# A minibinder against serine dehydrogenase proteinase

The starting design was a 64-residue minibinder that laid its second strand alongside a strand of its target, serine dehydrogenase proteinase.

Starting design: MIEYGGKRLLLEPDPDNPNGGEQLAAVMAAVGISSPVVTEDDANRILAAMSRFDLKRVRLFLAD

Target: MKPVVLVHGFLTAKRLENIWREIKRYRDLDQIAGSPDTEIGLVIASEGGRAKKTIELIEKIKRDNIYLTAKIYQAESAAALLALAATEREIVQHGVFSIHLGAVTIESCDLAGRGKIPRARLSELKTVRQTAFDLLKLSGFPERGPFMDSLIARNRLALNPEECLELGLVQRII

In silico complex, binder last:
């Protein structure tokens, strides 16, 4: 039976750590059993969460060359990025996929009269945007056209399953 | 290489603040800025003036 890791709800730092721990556990068991590159399945039903922490998880998956597949019920914002980091993706009928380039909230009380965007907040915006475009490029998403134009103009793009299939974001609808 | 934009910034009011649009517009007018898509320098001028108009929060995006 293929190992499955649930990616559900809001992606807190703790939940993302648990997801990594489960992925790592299955990977380690396969290496002990002498069965490298065993496929690990993600089941994704998530509205997103901590973008920076999700990117850190994606980097670990890439660093360790972990073969993931994703079954998508709902992948929004940070969860969409995690889905795109999988090697193969399938989406259920009526499933939700929404790419989000990110935003940060600037609170007046945090500025203390300085009037400068905190460098960490600006860096976060740039990292999320770059990660999203890198992952879209790897999936075969068109670099030009109305979907890319809309994503850039609106900072987000919601897609139905048929659009996901057309754009290379998933390999099948189930 | 295709440019994906993101050279400027977009400021929007907090959706949970019903007065946020008017407050942000007042801040922008006070510093002489008429477009919500701005350079980093102009964004900093807007941020510096937020407390003058009791504007507590804004959303910040990368934009063209």
């Amino acid at each position: 039976m293929k190992p499955v890791v649930l990616v559900h709800g809001f992606l807190t730092a703790k939940r993302l750590e648990n997801i990594w721990r489960e992925i790592k556990r299955y990977r380690d068991l396969d290496q002990i059993a002498g069965s490298p590159d065993t496929e690990i399945g993600l089941v994704i039903a998530s509205e997103g969460g901590r973008a920076k922490k999700t990117i850190e998880l994606i980097e670990k998956i890439k660093r360790d060359n972990i073969y993931l597949t994703a079954k998508i019920y709902q992948a929004e914002s940070a969860a969409a990025l995690l889905a795109l980091a999988a090697t193969e993706r399938e989406i259920v009928q009526h499933g939700v996929f929404s790419i989000h380039l990110g935003a940060v909230t600037i609170e007046s009380c945090d500025l203390a009269g300085r009037g400068k965007i905190p460098r960490a907040r600006l860096s976060e915006l740039k990292t999320v945007r770059q990660t999203a475009f890198d992952l879209l490029k790897l999936s075969g998403f068109p670099e030009r056209g109305p979907f890319m134009d809309s994503l850039i103009a609106r900072n987000r793009l919601a897609l139905n399953p048929e659009e996901c299939l057309e754009l290379g974001l998933v390999q099948r609808i189930i | 290489m295709i440019e994906y934009g993101g050279k400027r910034l977009l400021l929007e009011p907090d959706p949970d603040n019903p007065n946020g649009g008017e407050q942000l517009a007042a801040v922008m007018a006070a510093v002489g800025i008429s477009s919500p898509v701005v350079t980093e320098d102009d964004a900093n001028r807007i941020l510096a003036a937020m407390s003058r108009f009791d504007l507590k929060r804004v959303r910040l995006f990368l934009a063209d």

Binder residues K56, V58 and L60 formed backbone hydrogen bonds with target residues S108, I106 and V104. The binder's second helix met the target around G115 to R119, while its Y4 and L62 rested on a helical surface including L125, R129 and F133. Throughout, residues numbered above 100 belong to the target and the rest to the binder.

All structures were modeled, so every effect on binding is a prediction, not a measurement. Each variant was built from and compared with the best design so far, called the template.

## The paired strand and its surroundings

Y4M/V58Y was expected to be a weaker binder. Y58 kept the backbone bond to I106 and added packing there. M4, however, made no lasting contact, whereas the tyrosine had touched F133, M148 and I152 and formed a backbone hydrogen bond to R129. Losing that aromatic anchor probably outweighed the gain on the strand.

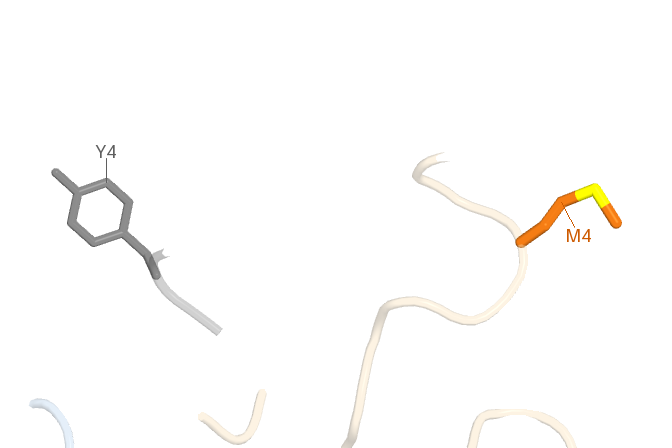
Y4M, with the old binder laid onto the new pose; old side chains are gray, new ones orange, and target residues, absent here, blue. The close-ups each come from a single predicted structure, whose polar contacts are dashed; the text counts only contacts that most of the models share.

The pair N44V/R57Y was predicted to be damaging. N44 had hydrogen-bonded to the backbone of target I117, which a valine side chain cannot do, although V44 still lay against G115 and K116 and also reached L111. Y57 touched T105 and E107 as arginine had, but offered the glutamate no positive charge. Either loss may have mattered.

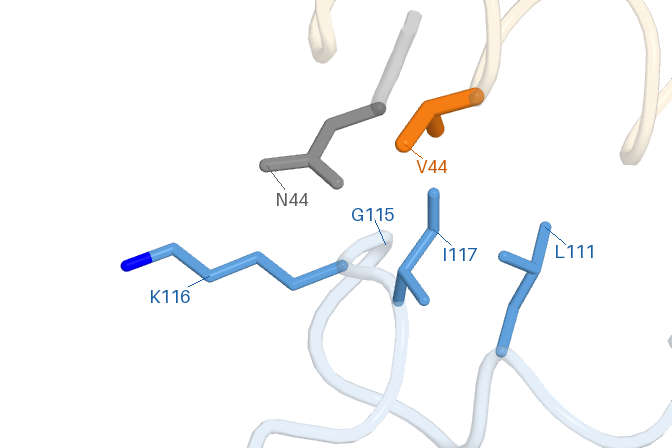
N44V beside target residues L111, G115, K116 and I117.

With L9W/K56P, a much weaker binder was expected, and the complex could not be modeled reliably. L9 had only grazed I117 and L122, while K56 had paired with the backbone of S108. Proline lacks an amide hydrogen and restricts the backbone, so it may have disturbed the entry to the strand, though the bulky tryptophan could also have been responsible.

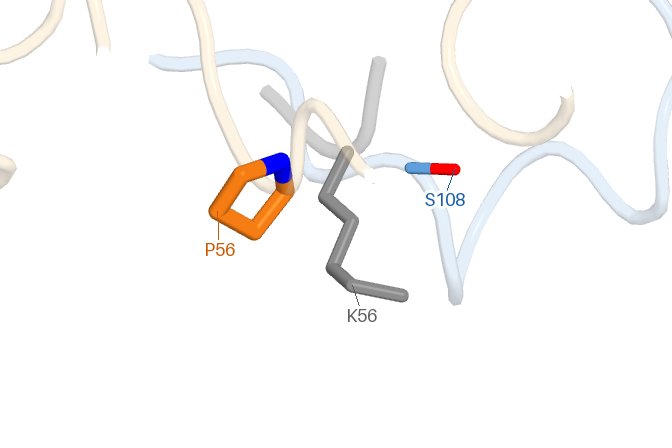
K56P next to target S108.

M50L/R57A was predicted to be tolerated, with little overall change, and was not carried forward. Leucine took over methionine's contact with S108. A57 still touched E107 but no longer T105, and binder residues L55 and K56 gained backbone hydrogen bonds to S108. The long arginine therefore seemed dispensable, at least in this combination.

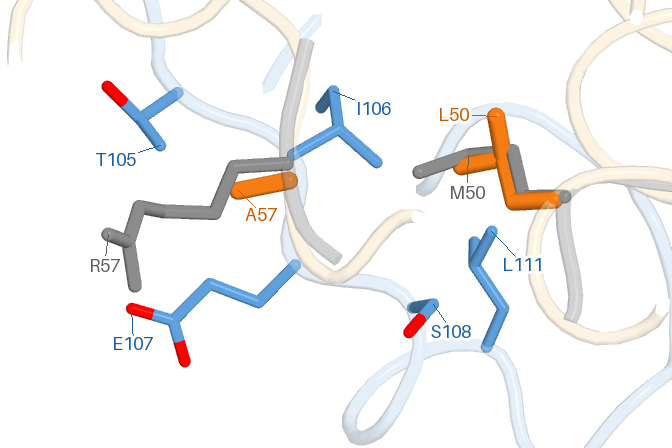
R57A and M50L with target residues T105, I106, E107, S108 and L111.

The prediction for L55I/A63I was a weaker binder. Position 55 only brushed S108 before and after, I63 came marginally within reach of R129, and L62 gained a backbone hydrogen bond to that arginine. These contacts did not explain the decline.

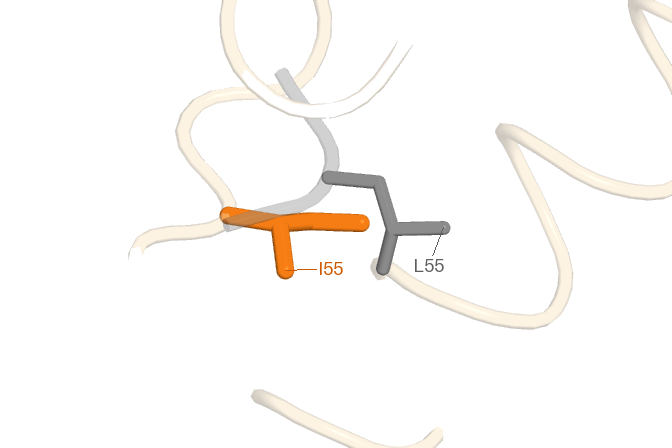
L55I, with no target residue near enough to be drawn.

G6E/D64T was predicted to be a damaging combination. T64 settled against I152, which aspartate had only skimmed, but both replaced positions lost their faint contact with R129, and Y4 lost its backbone bond to it. Glycine permits loop shapes that other residues resist, so its replacement may have shifted the loop carrying Y4.

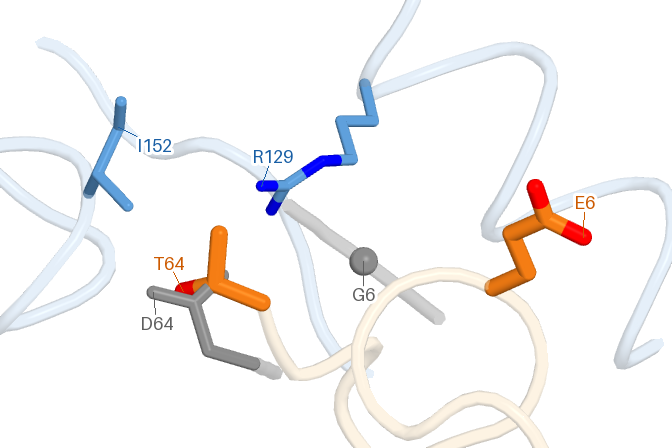
D64T and G6E near target residues R129 and I152.

## The second helix and the adjoining strand

N44H/L62A was expected to be a far weaker binder. No dependable placement emerged, leaving only the old contacts as evidence. N44 had bonded to the backbone of I117, and L62 had nestled against L125, K126 and R129. Lysine and arginine have long hydrocarbon stems that suit a leucine neighbor, and alanine was plausibly too short to reach them, although its effect was not separated from the histidine's.

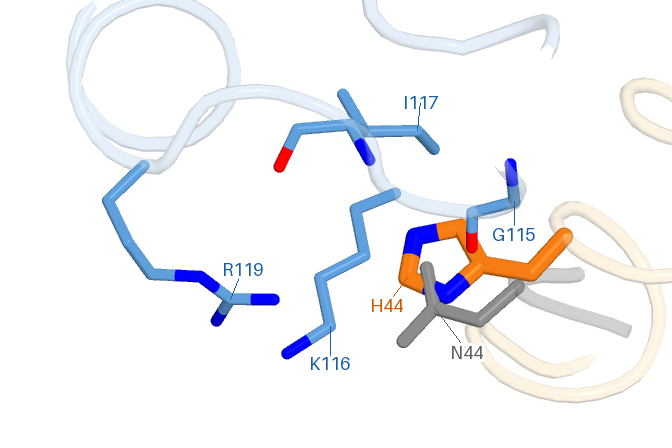
N44H among target residues G115, K116, I117 and R119.

A43F/N44F was predicted to be advantageous. Where A43 had scarcely reached I117, F43 lay against I106. F44 exchanged asparagine's contacts with G115, K116 and I117 for packing on P118 and R119. Binder residues L9 and E40 also engaged L122, and E40 formed a salt bridge with K126, while L47 left G115 and I117 and R59 loosened from T105. The rings probably covered this largely nonpolar patch better, though neither could be credited alone. This variant became the template.

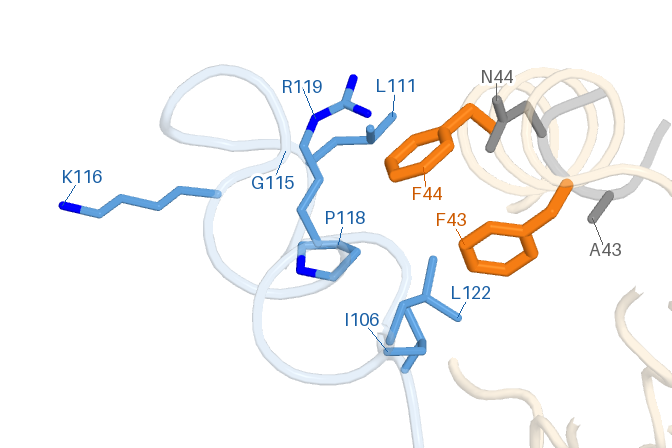
N44F and A43F facing target residues including I106, L111, P118, R119 and L122.

For L47H/K56Q, the expectation was a weaker binder. H47 retained leucine's contacts with I106, L111 and P118, added D110, and hydrogen-bonded to the backbone of E107. Q56 preserved the backbone pairing with S108. Added contacts need not help: placing a polar ring among nonpolar side chains may have cost more than the hydrogen bond returned.

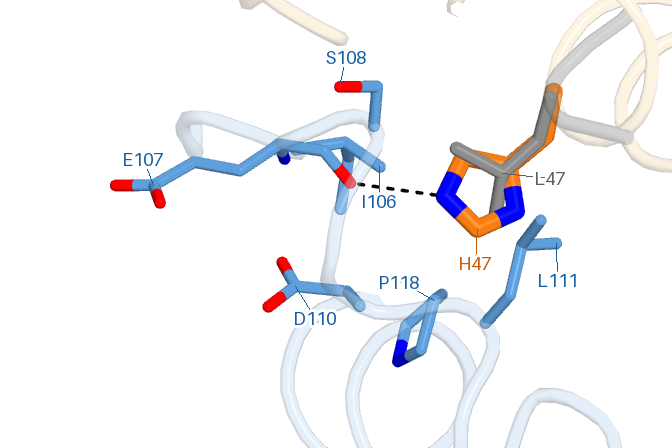
L47H with target residues I106, E107, S108, D110, L111 and P118.

## Strand side chains and the chain ends

R57Y/R59P was predicted to be severely damaging, and the binder's position became uncertain. In this template, R57 had touched T105 and formed a salt bridge with E107, whereas R59 made only glancing contacts. Position 59 nevertheless lay between the backbone-paired V58 and L60, where proline would likely distort the strand. The tyrosine may have contributed too.

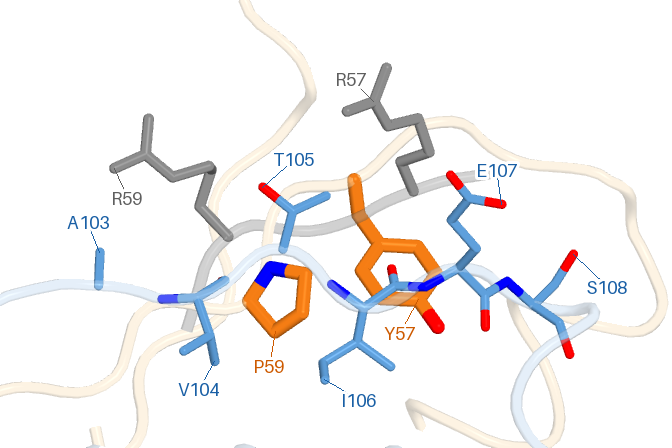
R57Y and R59P, with the variant laid onto the earlier design's pose beside target residues A103 to S108.

A much weaker binder was expected from M1F/R57F, which yielded no trustworthy bound arrangement. M1 had rested on Q130, and R57 on T105 and E107. Phenylalanine could not reproduce the salt bridge, but the earlier tolerance of alanine suggested that charge loss was not the whole explanation. A rigid ring may have fitted poorly at either replaced position.

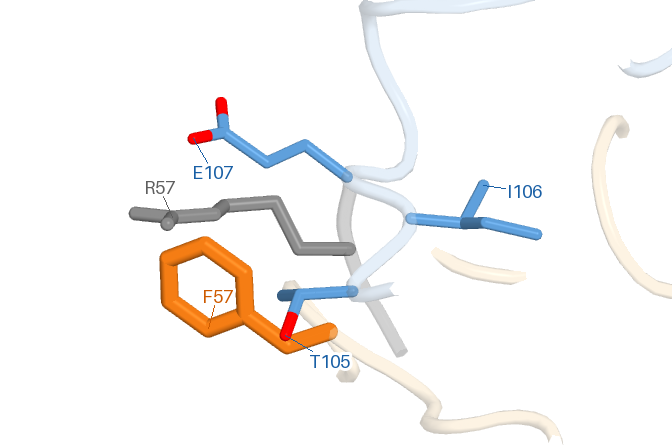
R57F opposite target residues T105, I106 and E107.

E3K/F61H was expected to be a stronger binder. E3 had lightly touched Q130, and K3 had no persistent target partner. H61 sat against A103 and N155 just as phenylalanine had, while F44 gained contact with L111. A smaller, more polar ring might suit the neighboring asparagine, but the contacts did not establish why the pair helped. Both replacements joined the template.

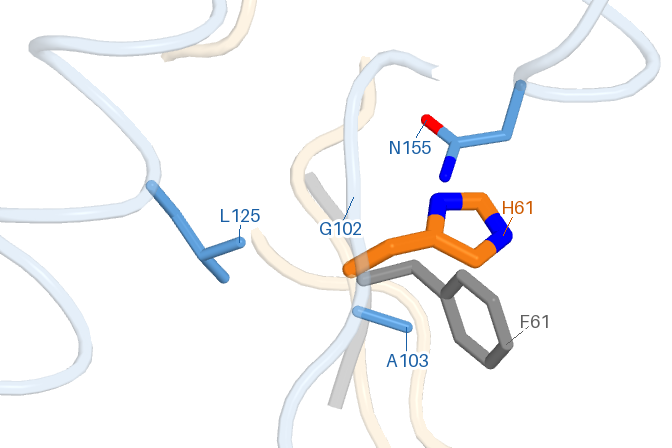
F61H with target residues G102, A103, L125 and N155.

The combination R57Y/D64V was predicted to be highly damaging. In the current template, D64 formed a salt bridge with R129; valine lost it and merely brushed I152. Y57 stayed against T105 and E107, while M1 left Q130. The missing charge pair offered a plausible explanation, although every variant with an aromatic residue at 57 had fared poorly.

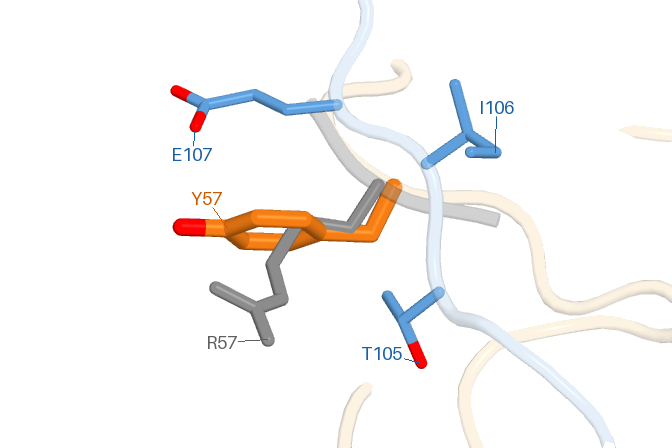
R57Y alongside target residues T105, I106 and E107.

## Aromatic contacts across the interface

Y4L/H61F was expected to give a far weaker binder. L4 kept the backbone bond to R129 and the contact with F133, but lost the packing and hydrogen bond that tyrosine now made with D134. F61 still touched A103 and N155, and F44 lost L111. Together with the earlier methionine variant, this suggested a preference for tyrosine at 4, though reversing the replacement at 61 may have shared the blame.

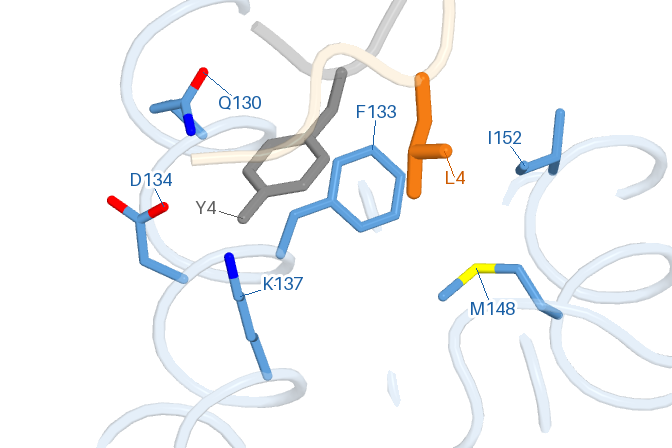
Y4L amid target residues Q130, F133, D134, K137, M148 and I152.

F44W/L55M was predicted to be roughly neutral, and the template was retained. Tryptophan kept the contacts with L111, P118 and R119 and extended to G115, while position 55 remained at the fringe of S108. Elsewhere, M1 and I2 lost their interactions with Q130, and E40 left L122. The site apparently accommodated a larger ring without net benefit.

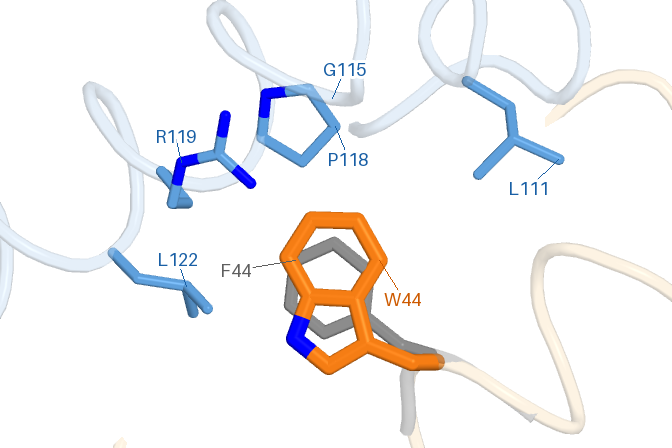
F44W against target residues L111, G115, P118, R119 and L122.

F44V/L62K was predicted to be strongly damaging, with no reliable model of the complex. Valine probably could not span the L111, P118 and R119 surface that phenylalanine had covered. Lysine also introduced a positive charge where leucine had lain against L125 and the positively charged K126 and R129. Either replacement could have undermined the interface.

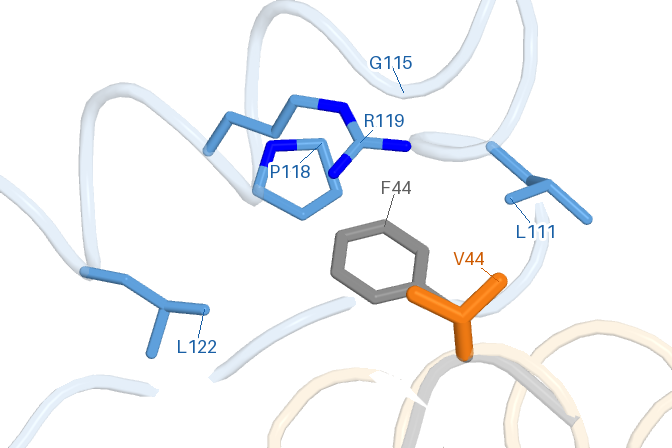
F44V, with the variant laid onto the earlier design's pose near target residues L111, G115, P118, R119 and L122.

## The interface as a whole

The best design carried E3K/A43F/N44F/F61H. It was expected to be a stronger binder than the starting design, and its interface was modeled with confidence.

Final design: MIKYGGKRLLLEPDPDNPNGGEQLAAVMAAVGISSPVVTEDDFFRILAAMSRFDLKRVRLHLAD

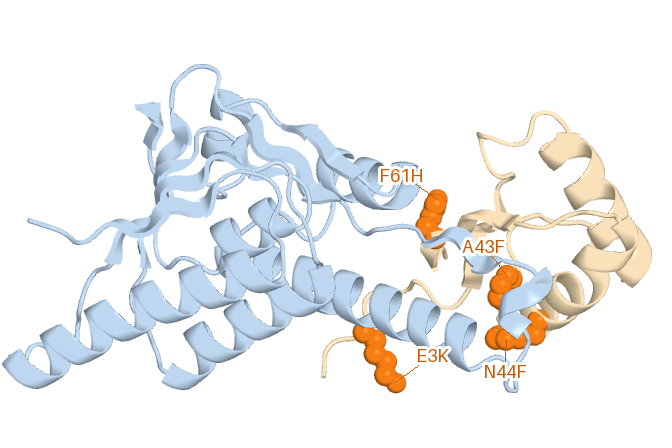
The final complex, with the target pale blue, the binder pale orange, and side chains that differ from the start as orange spheres.

The predictions favored a binder whose backbone at 56, 58 and 60 paired with the target from V104 to S108, supported by a nonpolar helix face. That face combined phenylalanine at 43, a large aromatic ring at 44 and leucine at 47, covering I106, L111 and P118. Along the target's helical surface, they favored tyrosine at 4 for F133 and D134, leucine at 62 beside L125, and acidic residues at 40 and 64 opposite K126 and R129. Histidine at 61 was favored in company with lysine at 3.

Because replacements came in pairs, individual preferences remained inferences. Within that limit, the predictions argued against proline in or next to the paired strand, aromatic rings at 57, valine at 44, a polar ring at 47, a small or positive residue at 62, and giving up Y4 or D64.